# Reading a minibinder interface with a glutaredoxin domain

The target is a glutaredoxin domain-containing protein from Caryophyllales: MDTLRPLVDEKPVVIFSRNNSDPVSHSMKQLFTSYGANPVVYELNQLPNRQEVENALDQVAVQTPSVPAIFIGGNFIGGANDVIGLQVRGELVQKLIDARAIWFWNRNQ

The starting binder has 82 residues: SERERERAARKATVRELFASAEDSIKEVPADVREAAKEWIMAFLMSPEERLAAFRRFKEHAERYNPRRADSFRRAEEYYERN

Computed backbone of the complex, before any changes:
């Protein structure tokens, strides 16, 4: 079951957060924005199908719901710690390019 | 002040994120990890501070991971524009 599919496929970077006050989700949004991506943030407390989305996130994460939950190119990346790992290893920008989250740098040239 | 409390909370958040990422970054040299912390902290600052902090991170990270230099250059160019 993939209740998440329509949400995570709509944009190259998708972040699920508990609410709009979460500083971790805010930091992740700013990080992606700084690279030129335009992340979509879904705030779970404002979703009409919150419980279905939370249940689906639990299945993908294999652990207690970890918000923020980050998807790049429709693929589950993990939580903020996983994004930080990509950043520190120098892998994040390439993932954004591969997902076409950064368009002007990934033109066919 | 409110700005000082907000900065302190963001610093604590960054510290917790790096602690949670430790297994995935433990082979990265300490100077690269510290520069990355400064850069991520700078997201909550001015664009000028973010660019300067990113350049310091890039200098450390390129010595450690030269195969990723193109990705770092692309990010730097974006910061220079924005």
């Amino acid at each position: 079951m993939d209740t998440l599919r329509p949400l995570v496929d709509e944009k190259p970077v998708v972040i699920f957060s508990r609410n709009n006050s979460d500083p971790v989700s805010h930091s992740m949004k700013q990080l992606f924005t700084s690279y030129g991506a335009n992340p979509v943030v879904y705030e779970l407390n404002q979703l009409p199908n919150r419980q279905e989305v939370e249940n689906a996130l639990d299945q993908v994460a294999v652990q207690t719901p970890s918000v923020p939950a980050i998807f790049i190119g429709g693929n589950f990346i993990g939580g903020a710690n996983d994004v930080i790992g990509l950043q520190v290893r120098g892998e994040l920008v390439q993932k954004l390019i591969d997902a076409r989250a950064i368009w002007f740098w990934n033109r066919n040239q | 002040s409110e700005r000082e409390r907000e900065r302190a909370a963001r610093k604590a958040t960054v510290r917790e994120l790096f602690a949670s990422a430790e297994d995935s970054i433990k082979e990265v040299p300490a100077d690269v990890r510290e520069a990355a912390k400064e850069w991520i902290m700078a997201f909550l600052m001015s664009p000028e501070e973010r660019l300067a902090a990113f350049r310091r991170f890039k200098e450390h990270a390129e010595r450690y991971n030269p195969r990723r230099a193109d990705s770092f250059r692309r990010a730097e160019e974006y910061y220079e524009r924005n």

The site is mostly helical. Binder helix 1 lies against target V24, N81, I84 and V88, helix 2 meets target L31, Y35 and Q87, and helix 4 reaches target S34, V93 and F104. All structures and binding effects here come from computation rather than measurement. Each candidate is built from, and compared with, the best design so far, called the incumbent.

## Y78R

In helix 4, binder Y78 rests against target S34, Y35, G36 and F104 and hydrogen-bonds to the backbone of T33 and G36. What happens with arginine here?

Result: Predicted binding is reduced, and Y78 stays. The candidate cannot be placed reliably on the target, so a poor match between charge and aromatic patch is only a guess.

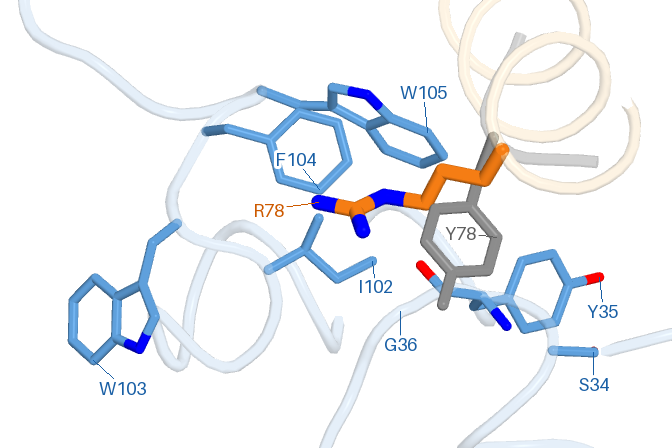
Y78R laid onto the earlier pose, with the old side chain gray, the new one orange and target residues, including Y35 and F104, blue. These views use one predicted model apiece and draw its polar contacts as dashes; the description keeps to bonds found in a majority of the models.

## Y78L and R81L

The same tyrosine becomes leucine, as does nearby binder R81, which only grazes target F104. How does the pair fare?

Result: Predicted binding is about unchanged, and neither mutation is kept. Binder L78 loses the hydrogen bonds but still touches target Y35 and F104, while L81 makes no lasting contact. Nonpolar packing may be what matters at position 78.

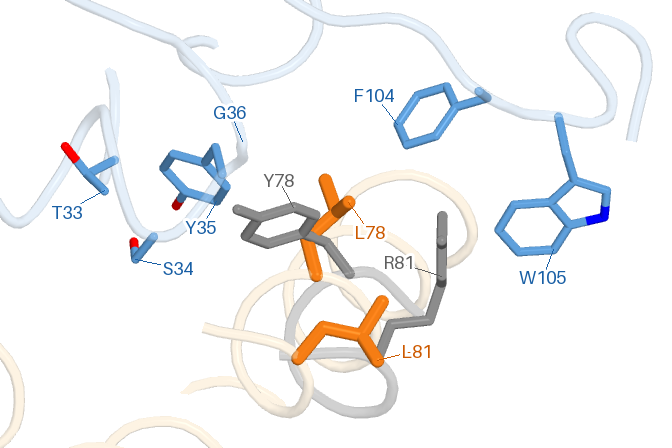
Y78L and R81L, with target S34, Y35 and F104.

## E27D

Binder E27, in the loop after helix 1, has no stable partner on the target. What does shortening it by one carbon do?

Result: This candidate is predicted to bind far more tightly and becomes the incumbent. D27 forms a salt bridge with target R89, probably because the shorter side chain positions the same charge better. Nearby, binder S20 gains a hydrogen bond to target N81, while binder S24 loses its side-chain bond to R89.

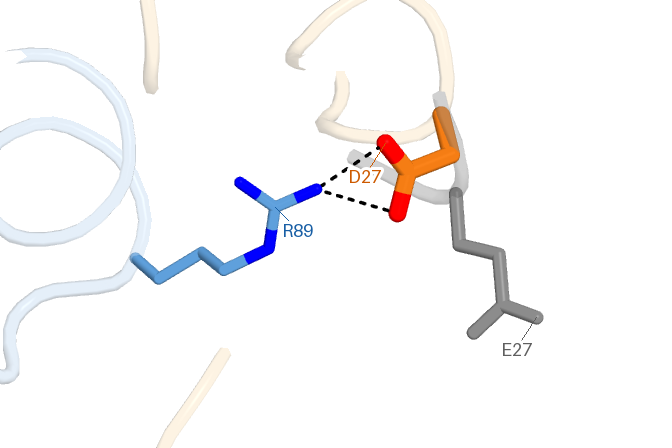
E27D, with target R89.

## R10F

In helix 1, binder R10 brushes target H26 and Q30. Does an aromatic ring make a difference?

Result: Predicted binding stays level, so R10 remains. F10 settles against target S27 and Q30, but this packing apparently adds little.

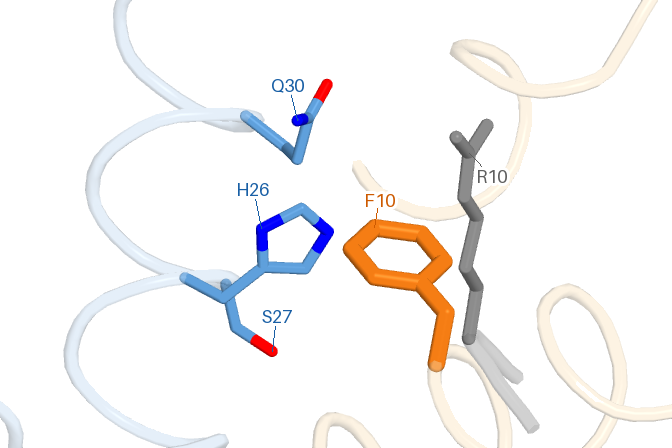
R10F, with target H26, S27 and Q30.

## S24K, E34Q and W39Q

Binder S24, in helix 1, hydrogen-bonds through its backbone to target R89. In helix 2, E34 makes no lasting contact and W39 leans on target S34 and Y35. What follows from a lysine and two glutamines?

Result: Predicted binding is improved, and all three mutations are carried forward. K24 keeps the backbone bond, touches target N81 and forms a salt bridge with target D82. Q39 hydrogen-bonds to target Y35 and Q87, while Q34 remains unengaged. The new polar pairings plausibly help, but no single mutation can be credited.

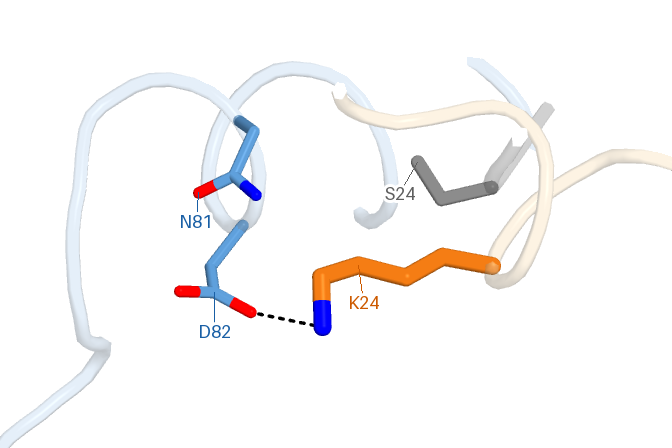
S24K, with target N81 and D82.

## R10K, F43M and R74E

Binder R10 now skims target H26 and S27. F43, in helix 2, contacts target L31, S34 and Y35, its backbone bonding to S34, and R74, in helix 4, touches target I97. What if all three change?

Result: The incumbent stays, with predicted binding much the same. K10 hydrogen-bonds to target Q30, M43 keeps the packing without the backbone bond, and E74 meets target W103 and pairs with R107. Gains and losses may cancel.

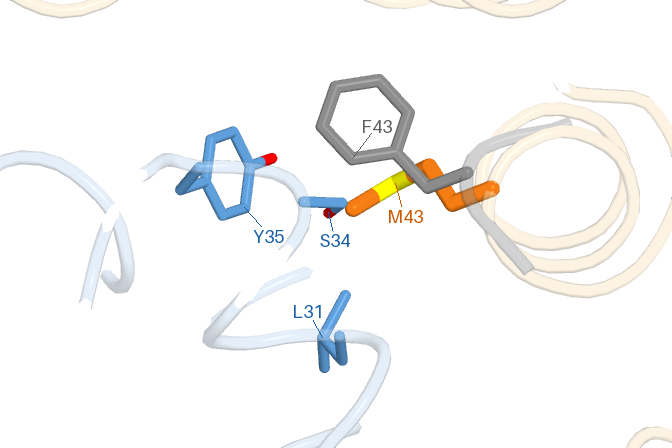
F43M, with target L31, S34 and Y35.

## R10F alongside K24, Q34 and Q39

Binder R10 still only skims target H26 and S27. Does phenylalanine behave differently in this incumbent?

Result: Again predicted binding is essentially unchanged, and the mutation is set aside. The ring finds target S27 and Q30 as before.

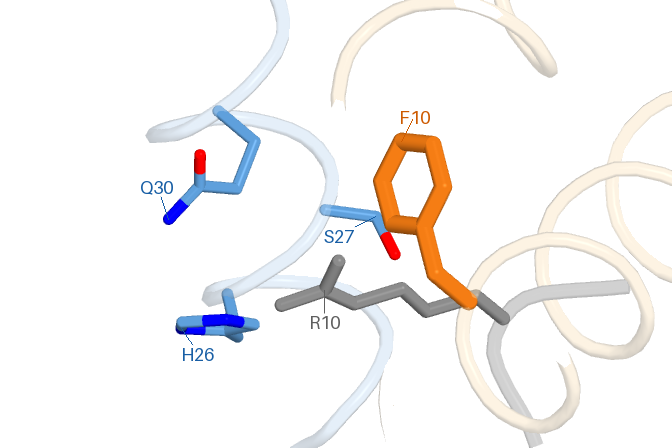
R10F, near target H26, S27 and Q30.

## K24N and F57Q

Binder K24 pairs with target D82, and F57, in helix 3, lies against target Q87. How do neutral amides compare?

Result: The candidate is predicted to bind more weakly and is dropped. N24 hydrogen-bonds to the backbone of target N81 but lacks the salt bridge, and Q57 scarcely reaches Q87. Either loss could be responsible.

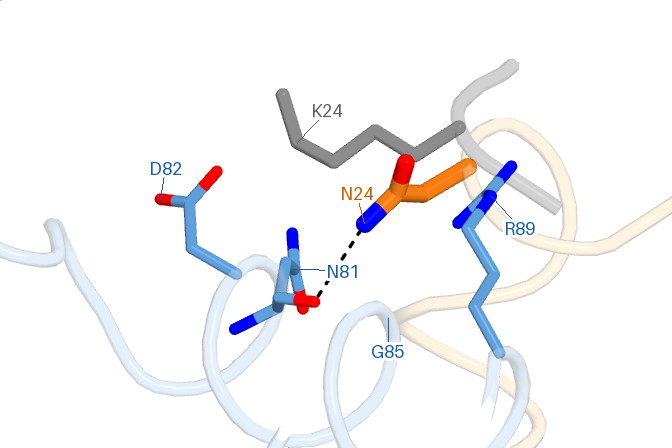
K24N, with target N81, D82 and R89.

## E6R, K24L and Y64A

Binder E6, in helix 1, has no regular contact, K24 pairs with target D82, and Y64, in helix 3, touches and hydrogen-bonds to target R89. Where do these replacements lead?

Result: Predicted binding holds about steady, and the incumbent stands. R6 and A64 make no lasting contact, while L24 rests on D82 and keeps its backbone bond to R89. The salt bridge to D82 thus seems dispensable in this combination.

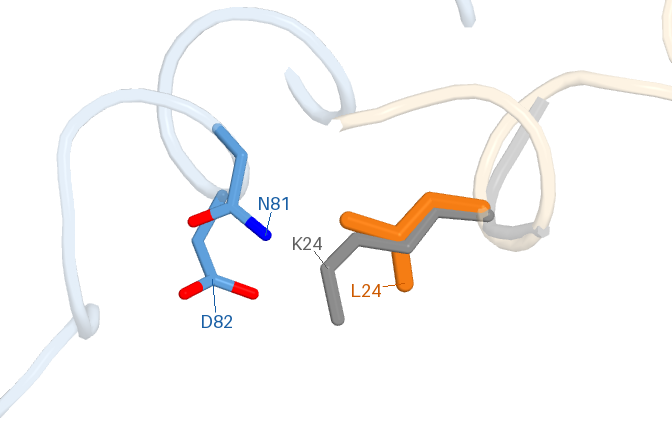
K24L, with target N81 and D82.

## Y79W

Binder Y79, in helix 4, sits against target Y35 and hydrogen-bonds to its backbone. What does a larger ring do?

Result: There is little change in predicted binding, so Y79 stays. W79 keeps the packing without the hydrogen bond, suggesting that the bond is not essential.

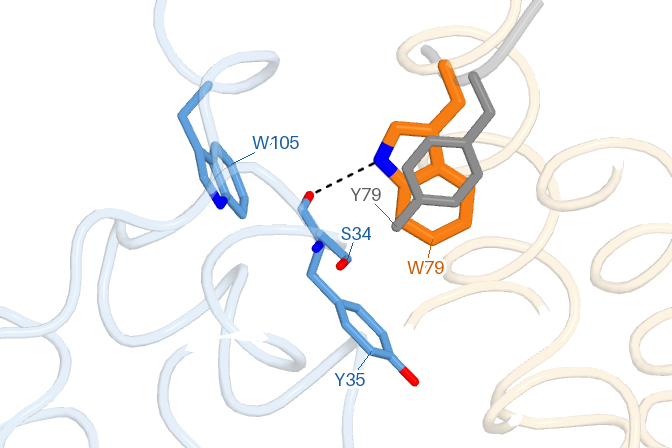
Y79W, with target S34, Y35 and W105.

## Q39F, R74E and Y79F

Binder Q39 hydrogen-bonds to target Y35 and Q87, R74 touches target I97, and Y79 bonds to the Y35 backbone. How do two phenylalanines and a charge reversal fare?

Result: Predicted binding is comparable, and nothing is carried forward. F39 lies against target Y35 and Q87, F79 against S34 and Y35, and E74 again pairs with target R107. These contacts may offset the lost hydrogen bonds.

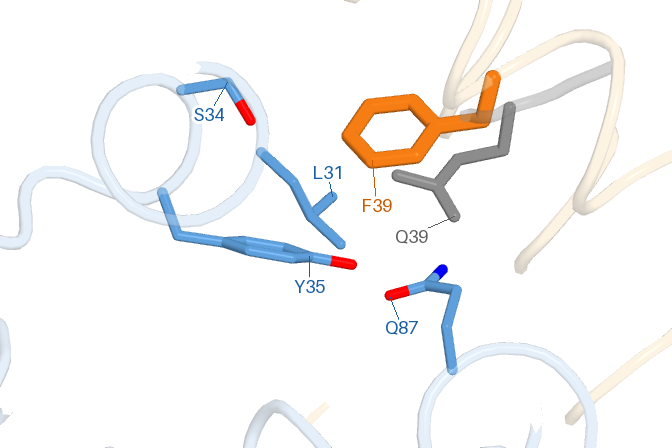
Q39F, with target L31, Y35 and Q87.

## A36G, L44H and F54A

Binder A36, in helix 2, touches target V88. Loop residue L44 covers target S27, Q30 and L31, and F54, in helix 3, meets target V93. What comes of changing them together?

Result: Predicted binding is reduced, leaving the incumbent in place. G36 and A54 lose their contacts, and H44 only grazes Q30. Lost nonpolar packing is a likely cause, though glycine may also loosen the helix.

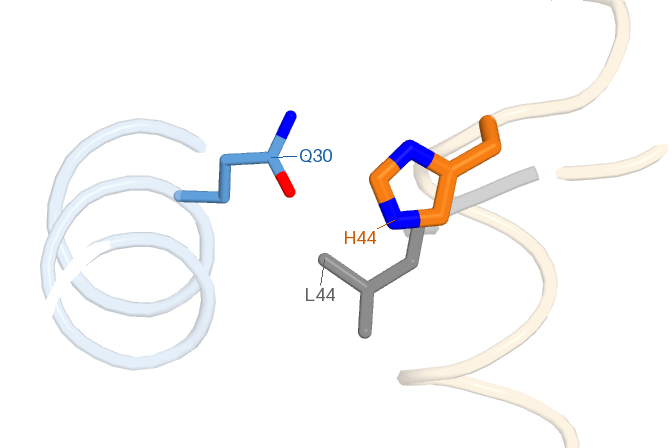
L44H near target Q30, with the old binder laid onto the new pose.

## R68S

In the loop before helix 4, binder R68 lies along target E91 and Q94, forming a salt bridge with E91. What happens with serine?

Result: The serine variant is predicted to bind more weakly and is not kept. S68 merely brushes target G90, and binder N65 loses its hydrogen bond to E91. Charge, reach or both may matter.

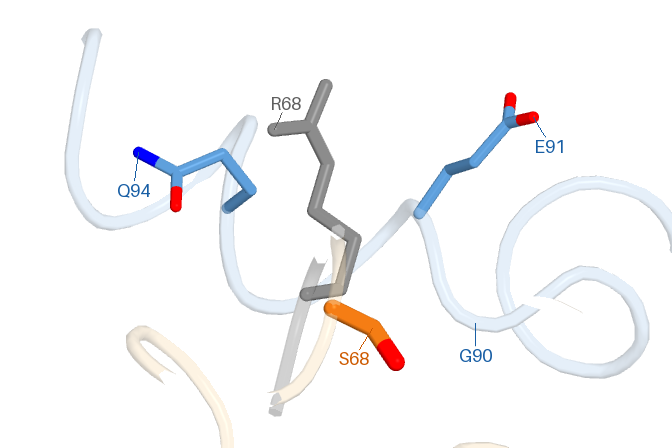
R68S, with target G90, E91 and Q94.

## R68Q

Glutamine is longer than serine but also neutral. How does it fare in place of binder R68, beside target E91 and Q94?

Result: Here too predicted binding is reduced, and R68 stays. Q68 reaches Q94 but not E91, which points to the salt bridge as the missing piece.

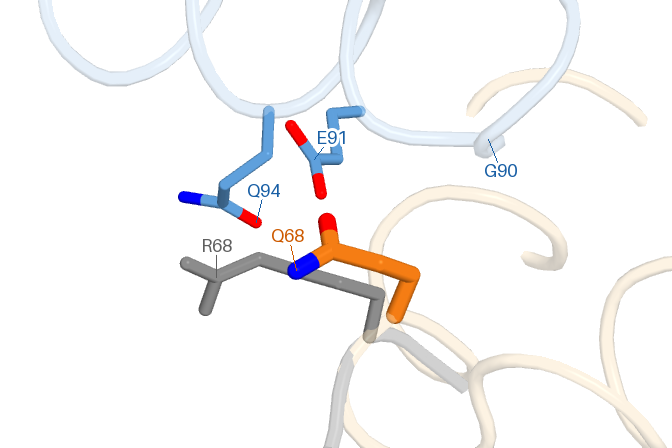
R68Q, with target G90, E91 and Q94.

## K24I, V32Y and R68K

Binder K24 and R68 pair with target D82 and E91, respectively, while V32, in helix 2, grazes target V88. What do isoleucine, tyrosine and lysine bring?

Result: This candidate is predicted to bind far more weakly and is discarded. The binder shifts on the target, and both salt bridges vanish. I24 meets target N81 and G85, Y32 skims V88 and R89, and K68 hardly reaches E91. Positive charge alone may not suffice at 68, but the three effects cannot be separated.

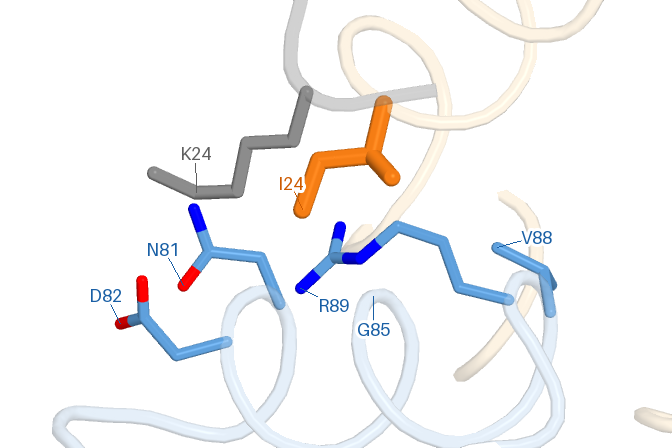
K24I, with target N81, D82 and G85.

## R10F and F43L

Binder R10 skims target H26 and S27, while F43 contacts target L31, S34 and Y35. What happens when position 10 gains a ring and position 43 trades its ring for leucine?

Result: Predicted binding is improved, and both mutations join the incumbent. F10 lies against target H26, S27 and Q30, and L43 against Q30, L31 and S34. Since R10F alone makes little difference, F43L appears to matter, either by itself or by helping F10 settle.

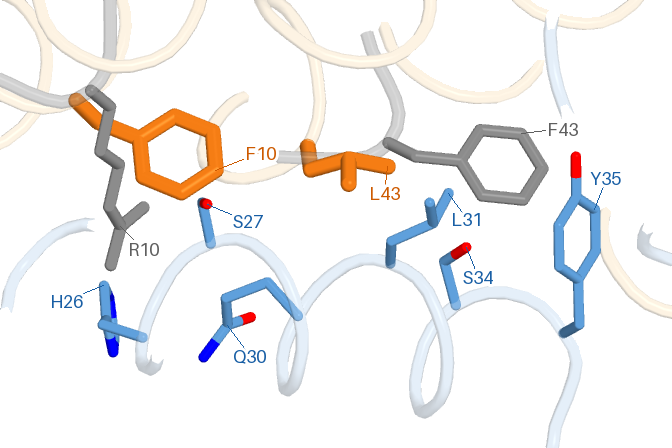
F43L and R10F, with target H26, S27, Q30, L31 and S34.

## What does this target want?

The best design carries R10F, S24K, E27D, E34Q, W39Q and F43L: SERERERAAFKATVRELFASAEDKIKDVPADVRQAAKEQIMALLMSPEERLAAFRRFKEHAERYNPRRADSFRRAEEYYERN

It is predicted to bind far more tightly than the start, with a confidently modelled interface.

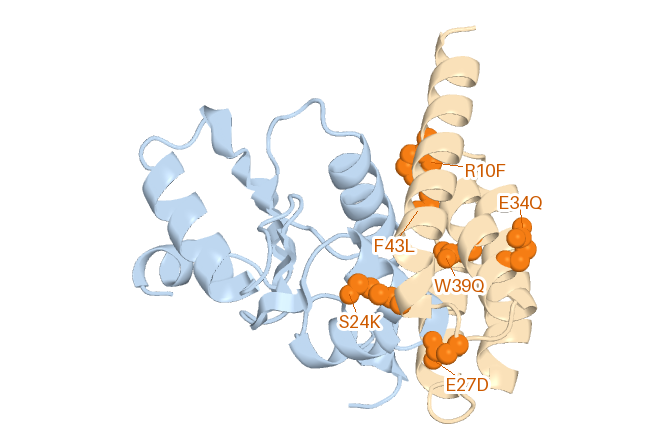
The final complex, with the target pale blue, the binder pale orange and side chains that differ from the start as orange spheres.

The predictions favor well-placed charges in the binder's loops: aspartate at 27 for target R89, and arginine at 68 for target E91. Lysine at 24 complements target D82, although leucine is tolerated in one combination.

They also favor nonpolar cover. Binder F18, I25 and A36 gather around target V88, while F10 and L43 together suit the helix bearing target Q30. Position 78 accepts tyrosine or leucine against target Y35 and F104, position 79 accepts each aromatic ring tried, and glutamine at 39 offers a hydrogen bond to target Q87 without seeming essential.

They disfavor arginine at 78, serine or glutamine at 68, and jointly stripping the packing at 36, 44 and 54. They also argue against K24N with F57Q, and most strongly against K24I with V32Y and R68K.